# Side-chain changes in a minibinder against an RlpA-like protein

The target is an RlpA-like protein containing a double-psi beta-barrel domain.

Target sequence: MNVLATSFADPADVAAFKRCKAKGKSDMACFKVGDNGIGKWGHNTAQEHTPMCALPRDVWKKAGKKGGDKVRVWRDNRSVVGILGDTMPLTANIKNGAGIDLNPAFAKALGFKPPFLTPVNWEWYTDVN

Starting binder sequence: MTDEEVAAIYEKIIEMHKAGKSIQELDDFLLNSPFGKENPGKSPQELWQLVAERLAGVLFPNQ

In silico complex, binder last:
Amino acid sequence: MNVLATSFADPADVAAFKRCKAKGKSDMACFKVGDNGIGKWGHNTAQEHTPMCALPRDVWKKAGKKGGDKVRVWRDNRSVVGILGDTMPLTANIKNGAGIDLNPAFAKALGFKPPFLTPVNWEWYTDVN
Amino acid sequence: MTDEEVAAIYEKIIEMHKAGKSIQELDDFLLNSPFGKENPGKSPQELWQLVAERLAGVLFPNQ
């Protein structure tokens, strides 16, 4: 799969969410300015050492995949395996053309520094024995 | 380049991606674009990051 990759659960967005919550505002209000770093299946997507991605809902549903399933992302001479940790909207509803969102650990392992919009390859990854 | 001109390059990139262009073809387009020519000596990934920095408010949708 050739898709445009962007970032999510970036430290600045997590910090903005925390500052908003510290003012006593609701989660709904604070999602307008940040990201709490918790994916659809409960993963901490902001943590520093497990590469995690988000994929469009139609993509992981058609593949019969869910949170925790492995995804390989590569371009150039770097290849990184991470897990599906969050969902994106249906592909038809994504306006910026992104096909995968990468958390900080995934981006770092690929040599990407947020912000980015970068073409990558990706595939569902199955462990080999 | 103006933000509008960089946005036009991004829209062309989306068009090319939807048409099935390879990563190499997208990298080459950006390198040879007016944006790439204004940023000589940058690798494709450095250019992708610079585009994202210029268009950050457009490219990073919130849920």

Every structure and binding outcome here comes from a computed prediction, not a measurement.

## Helix 4 and the target backbone

The first design combines Trp48→His and Gln49→His in binder helix 4, and against the starting sequence it computes as positive for binding. Trp48 lies against target Leu117, Thr118 and Pro119; His48 keeps those contacts and adds a hydrogen bond to the Leu117 backbone. His49 preserves the glutamine's contact with target Lys113 and adds hydrogen bonds to the backbone of Lys113 and Pro115.

Elsewhere, binder Ile14 reaches target Leu117, while binder Tyr10 and His17 lose their bonds to the backbone of target Asn96 and Asn2, respectively. Pairing histidines with exposed backbone groups plausibly drives the gain, although neither mutation can be credited alone. This design becomes the incumbent, the best so far and the base for further mutations.

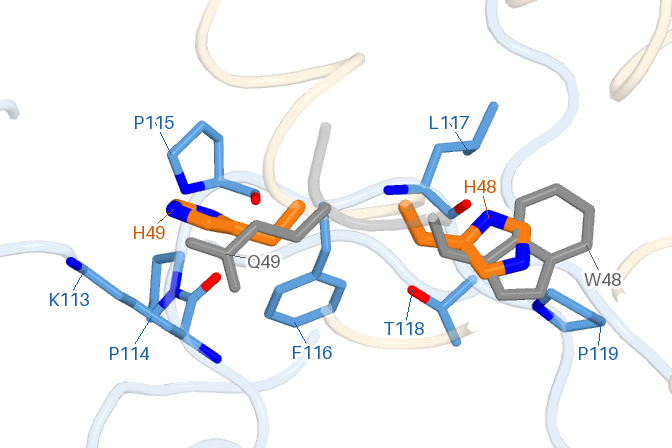
Trp48→His and Gln49→His beside target residues Lys113 to Pro119, with old side chains in gray, new ones in orange and the target in blue. The close-ups each come from a single predicted structure, whose polar contacts are dashed; the text counts only contacts that most of the models share.

If His48→Leu is made, the binder is predicted to bind far worse than the incumbent. The design cannot be placed reliably on the target, so its contacts are unknown. Leucine's side chain cannot reproduce the histidine's hydrogen bond to target Leu117, which suggests that hydrophobic bulk alone is insufficient here. His48 stays.

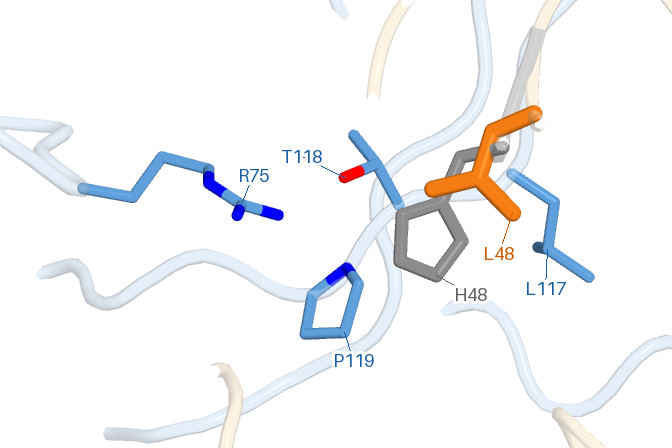
His48→Leu with target Arg75, Leu117, Thr118 and Pro119.

## The loop after helix 1 and the surface around target Leu117

The mutation Lys21→Asn leaves the predicted hold on the target neither tighter nor looser. Either side chain at this binder loop position only grazes target Asn2. Binder His17 regains its hydrogen bond to the Asn2 backbone without evident benefit, and the incumbent is unchanged.

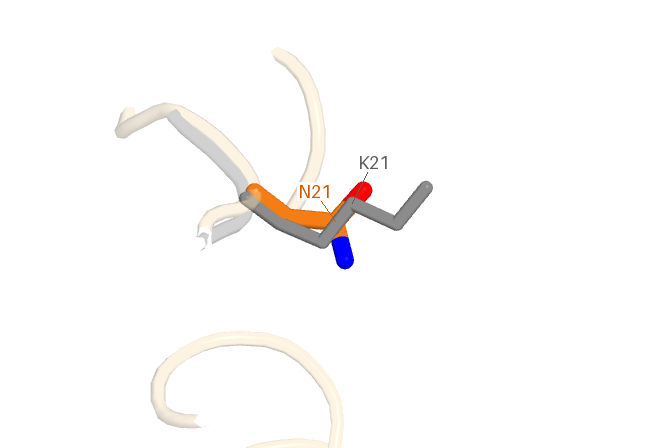
Lys21→Asn, with no target residue close enough to be drawn.

Computed against the incumbent, Tyr10→Arg in helix 1 is positive for binding and is carried forward. Arginine rests on target Leu117 as tyrosine does, a role its long aliphatic stem can fill. No new contact appears, and binder His17 and His48 stop packing against target Asn2 and Leu117, respectively. The contacts do not explain the gain.

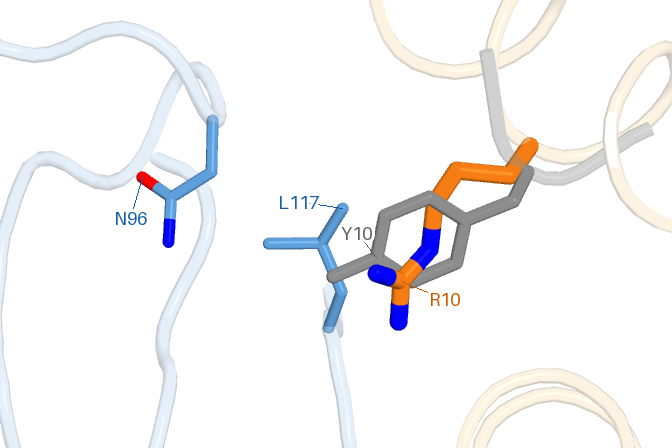
Tyr10→Arg with target Asn96 and Leu117.

With His49→Asp, the binder is expected to bind far worse. No dependable bound arrangement emerges. The histidine lies against target Lys113 and bonds to the backbone of Lys113 and Pro115. A proline backbone offers only a carbonyl acceptor, so the shorter, negatively charged aspartate, which cannot donate a hydrogen bond, is probably a poor partner. His49 is retained.

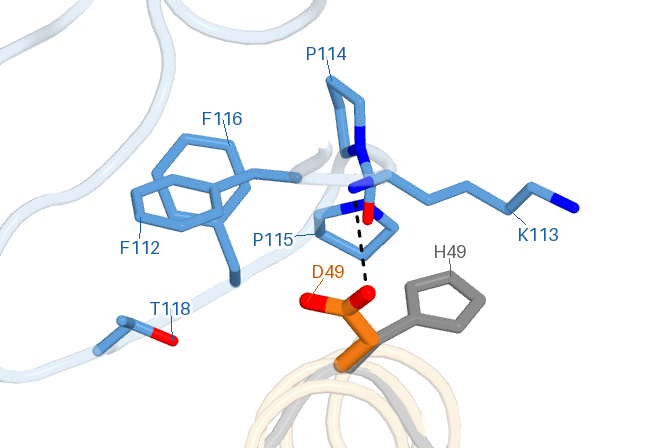
His49→Asp with target Phe112 to Phe116 and Thr118.

The mutation Val51→Arg in helix 4 makes the modelled hold tighter. Valine has no consistent contact with the target, whereas arginine forms a hydrogen bond to the backbone of target Leu117. The likely advantage is reach: a long side chain ending in donor groups engages backbone that valine cannot. Arg51 joins the incumbent.

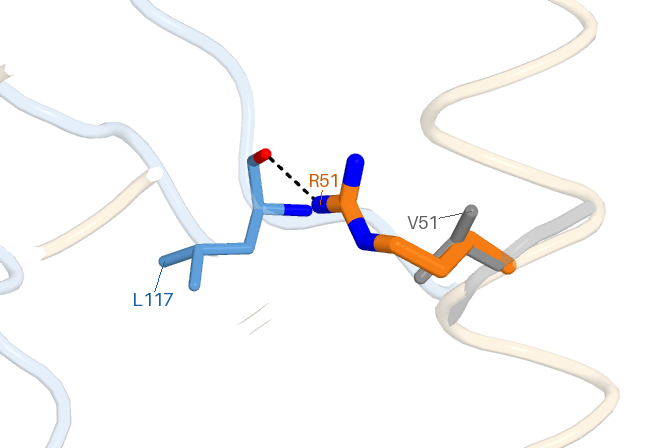
Val51→Arg with target Leu117.

## Packing around target Pro119

A design pairing Lys21→His with Leu26→Ala computes as strongly negative for binding and is set aside. Position 21 remains at the fringe of target Asn2. In helix 2, Leu26 sits against the ring of target Pro119, which alanine scarcely reaches. Lost hydrophobic packing is a reasonable explanation, given that asparagine is tolerated at position 21, but neither mutation is tested alone.

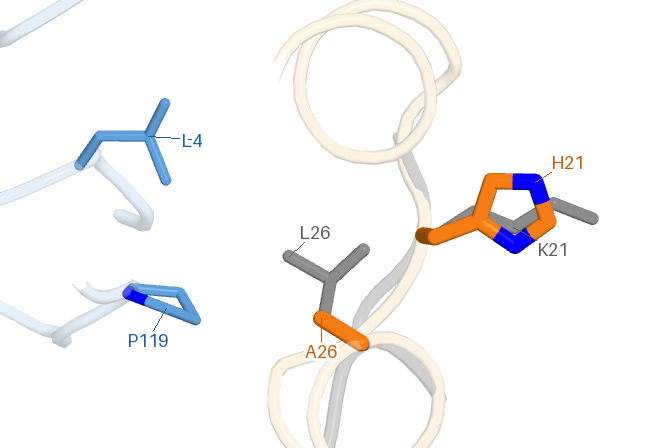
Leu26→Ala and Lys21→His with target Leu4 and Pro119.

If His48→Phe is made, predicted binding is far worse, and histidine again stays. Phenylalanine touches target Thr118 and Pro119 just as histidine does, so the packing partners do not account for the loss. Taken with the leucine result, this points to a need for the polar, hydrogen-bonding character of the histidine ring.

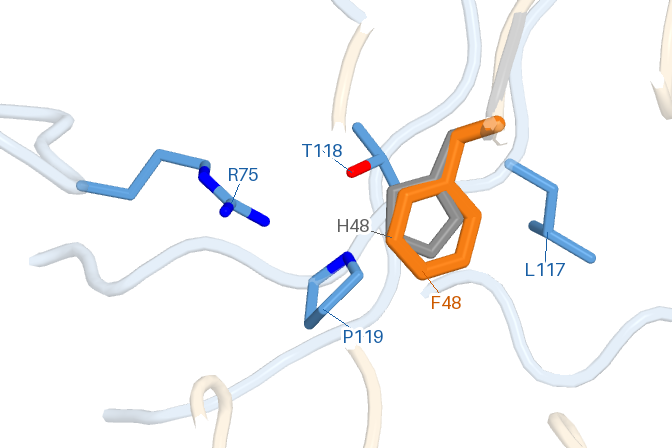
His48→Phe with target Arg75, Leu117, Thr118 and Pro119.

Ile23→Met in helix 2 has no clear effect on the computed hold. Both side chains lie against target Arg75, Pro119 and Val120, and binder Ile14 picks up a contact with target Asn96. The patch appears to accept either a branched or a flexible hydrophobic residue of this size. The incumbent keeps Ile23.

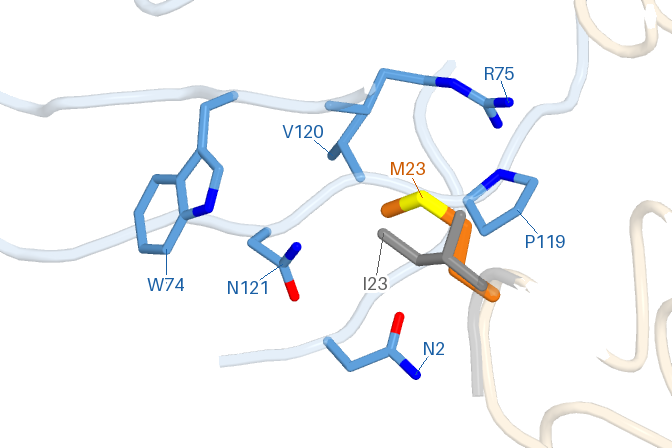
Ile23→Met with target residues including Arg75, Pro119 and Val120.

## Helices 1 and 4 along target Phe112 to Thr118

Compared with the incumbent, Ala52→Trp is strongly negative for predicted binding and is not kept. The methyl group of Ala52 fits against target Pro115 and Phe116, while the tryptophan design has no trustworthy placement. The helix probably approaches this target loop too closely to accommodate a large ring system.

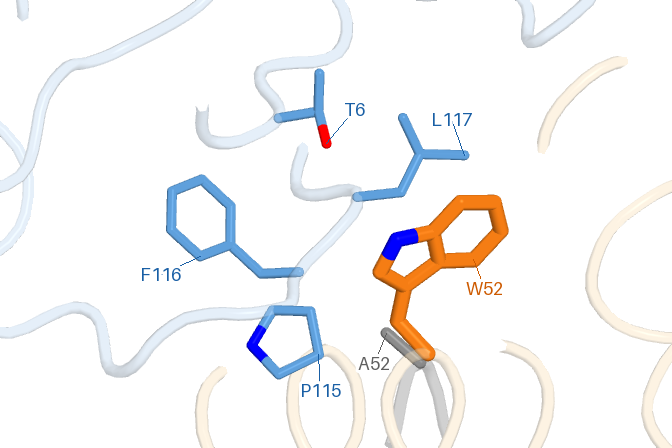
Ala52→Trp with target Thr6, Pro115, Phe116 and Leu117.

With Ile14→Ala in helix 1, the binder is predicted to bind far worse. Isoleucine leans on target Leu117, but alanine makes no lasting contact with the target. Binder His17 recovers both packing and a backbone hydrogen bond at target Asn2, which apparently cannot compensate for uncovering the hydrophobic leucine. Ile14 remains.

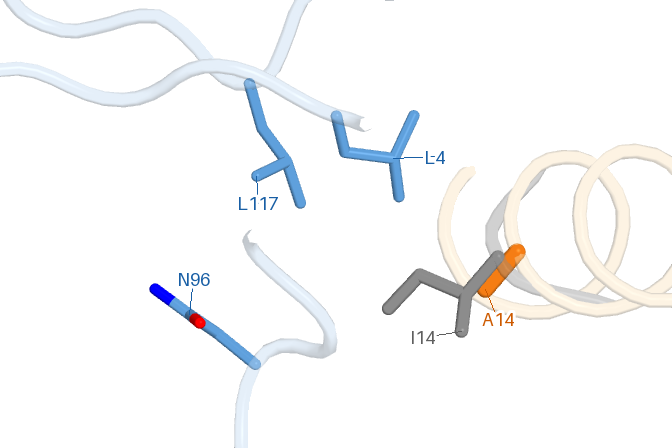
Ile14→Ala with target Leu4, Asn96 and Leu117.

The mutation Gln45→Glu in helix 4 makes the expected hold much looser and is dropped. Glutamine contacts target Phe112 and Thr118 and hydrogen-bonds to the latter; glutamate keeps only the Phe112 contact. Because the two are nearly identical in shape, the loss probably reflects replacing a neutral amide, able to donate a hydrogen bond, with a charge that is costly to shield from water.

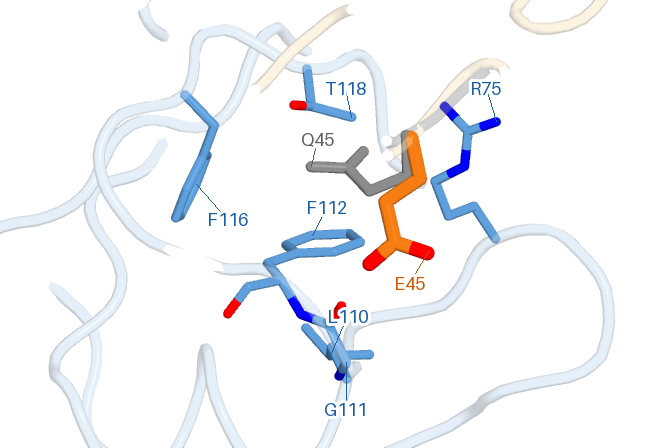
Gln45→Glu with target residues including Arg75, Phe112 and Thr118.

Computed against the incumbent, Gly57→Pro near the end of helix 4 is positive for binding and is adopted. Neither residue touches the target consistently, so the contacts offer no explanation. Proline restricts the backbone far more than glycine and may act through the binder's own conformation, but that is conjecture.

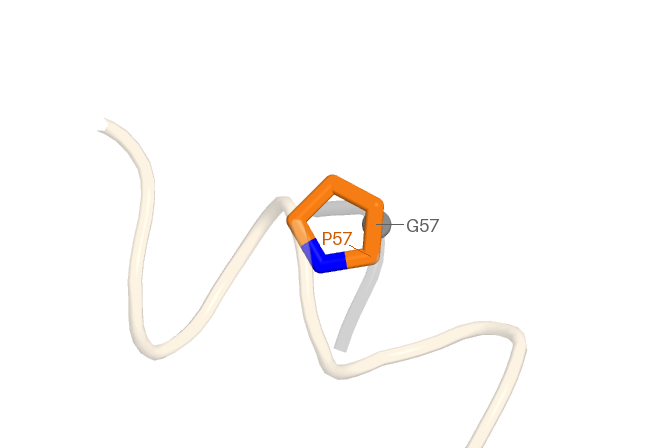
Gly57→Pro, with no target residue near enough to be shown.

## Target Arg75, the N-terminal strand and the neighbouring surface

If Asp27→Glu is made in helix 2, the binder is expected to bind far worse. Aspartate forms a salt bridge with target Arg75 while lying near the like charge of target Asp76. The longer glutamate loses the bridge yet stays near Asp76, apparently keeping the repulsion without the attraction. New hydrogen bonds from binder His17 to target Asn2 and from binder Gln45 to target Arg75 do not rescue the design.

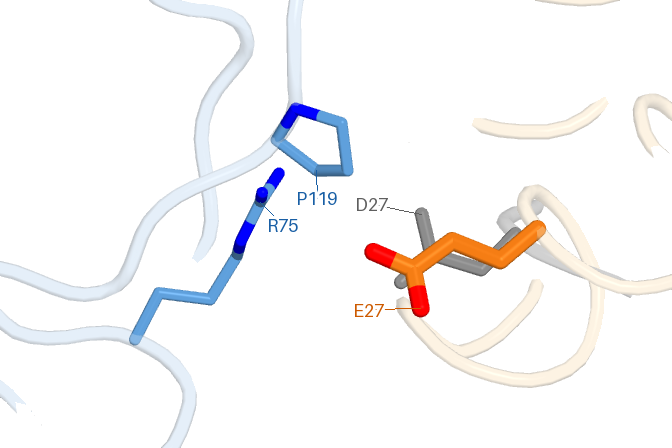
Asp27→Glu with target Arg75 and Pro119.

Asp27→Asn loosens the predicted hold, though less severely. Asparagine gives up the salt bridge and only brushes target Pro119, while binder Gln45 gains packing and a hydrogen bond with target Arg75. A neutral side chain also avoids repulsion from target Asp76, which may explain why it costs less than glutamate. The incumbent keeps Asp27.

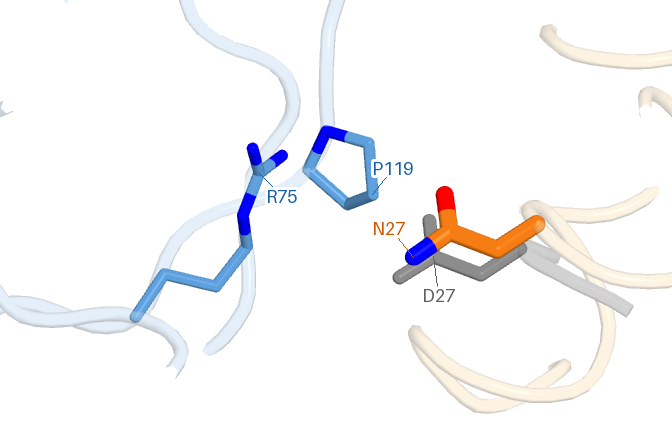
Asp27→Asn with target Arg75 and Pro119.

His17→Ala in helix 1 computes as flat for binding and is not adopted. Histidine covers target Val3 and Leu4, whereas alanine reaches only Leu4. Binder Ile13 and Ile14 also come to touch Leu4, and the backbone of binder Lys21 bonds to target Asn2, so neighbours may make up the difference. Binder His48 loses its hydrogen bond to target Leu117 with no net penalty.

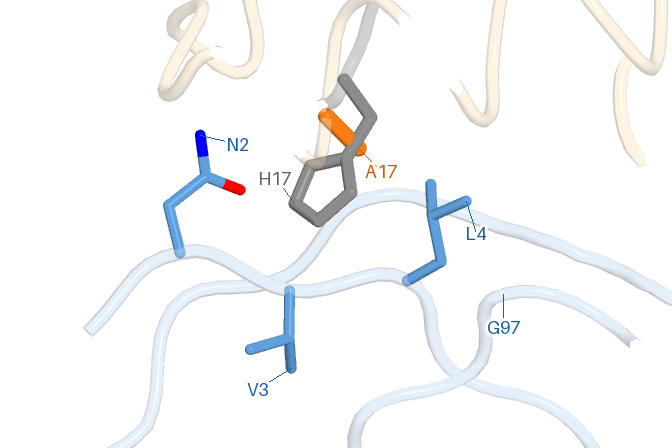
His17→Ala with target Asn2, Val3, Leu4 and Gly97.

If Asp27→Gln and Glu53→Gly are made together, predicted binding is far worse, and the incumbent stands. The resulting complex is too uncertain for contacts to be assigned. Glutamine lacks the charge that pairs with target Arg75, while glycine removes a side chain that rests on target Pro115 and may destabilize helix 4. Either mutation, or both, could be responsible.

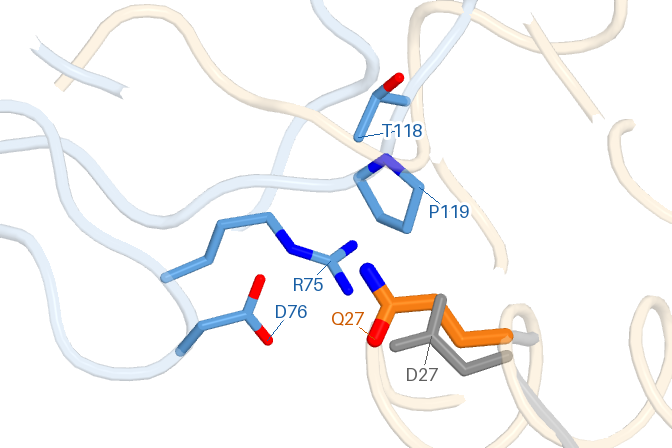
Asp27→Gln laid onto the earlier design's pose, with target Arg75, Asp76, Thr118 and Pro119.

The mutation His48→Thr gives a looser modelled hold and is not kept. Threonine preserves the hydrogen bond to the backbone of target Leu117 and the contact with Thr118, but no longer reaches Pro119. Binder His17 regains its bond to the backbone of target Asn2. The penalty is milder than those of leucine and phenylalanine on earlier incumbents, consistent with a site that favors both polarity and enough size to cover Pro119.

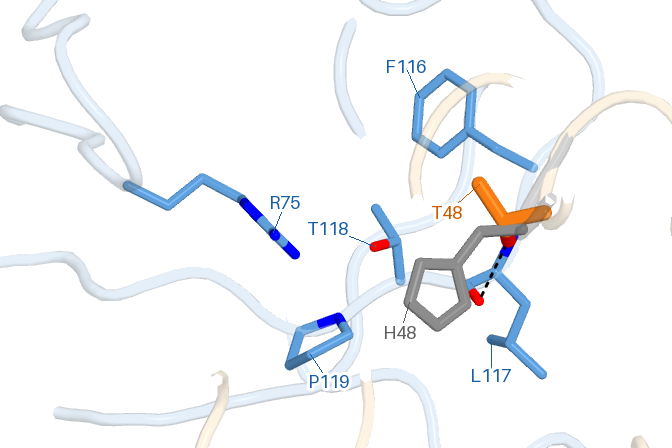
His48→Thr with target Arg75 and Phe116 to Pro119.

Against the incumbent, Lys21→Arg is flat for computed binding, so lysine stays. Arginine likewise makes only glancing contact with target Asn2. The hydrogen bond from binder His48 to target Leu117 again disappears without a clear cost, which cautions against attributing the value of His48 to that bond alone.

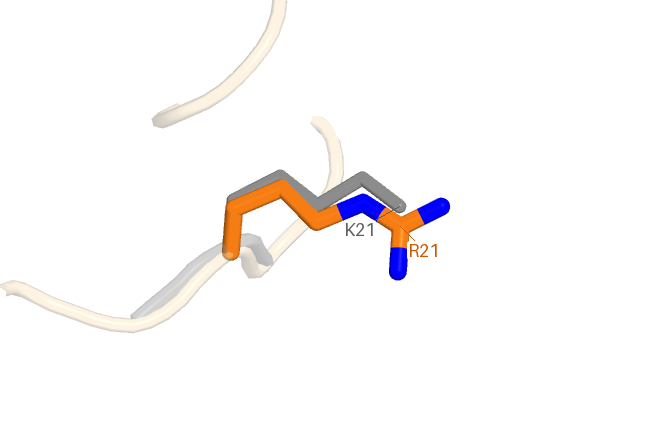
Lys21→Arg, with no target residue close enough to appear.

## The interface as a whole

The best design carries Tyr10→Arg, Trp48→His, Gln49→His, Val51→Arg and Gly57→Pro. It is predicted to bind far better than the starting binder, and its interface is modelled with confidence.

Final binder sequence: MTDEEVAAIREKIIEMHKAGKSIQELDDFLLNSPFGKENPGKSPQELHHLRAERLAPVLFPNQ

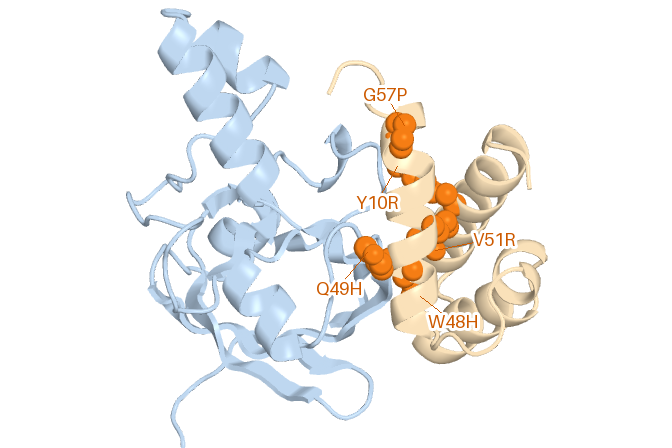
The whole final complex, with the target in pale blue, the binder in pale orange and side chains that differ from the start as orange spheres.

The predictions favor a binder that follows the target from Phe112 to Val120 and offers hydrogen-bond donors to its exposed backbone. In helix 4, His49 bonds to the backbone of target Lys113 and Pro115, while His48 and Arg51 bond to that of target Leu117. The same helix does best with neutral Gln45 beside target Thr118 and small Ala52 against target Pro115 and Phe116.

Around these contacts, the predictions favor substantial hydrophobic side chains: binder Ile14 on target Leu117, and isoleucine or methionine at position 23, probably supported by Leu26, on target Pro119. Binder Asp27 appears to supply both the charge and the length suited to target Arg75. Binder Arg10 and Pro57 help for reasons the contacts do not reveal, while positions 17 and 21 tolerate the single mutations tried.

The changes to avoid in the binder, on these predictions, are nonpolar or smaller replacements for His48, acidic residues at 45 or 49, a bulky residue at 52, truncation of Ile14, and lengthening or neutralizing Asp27.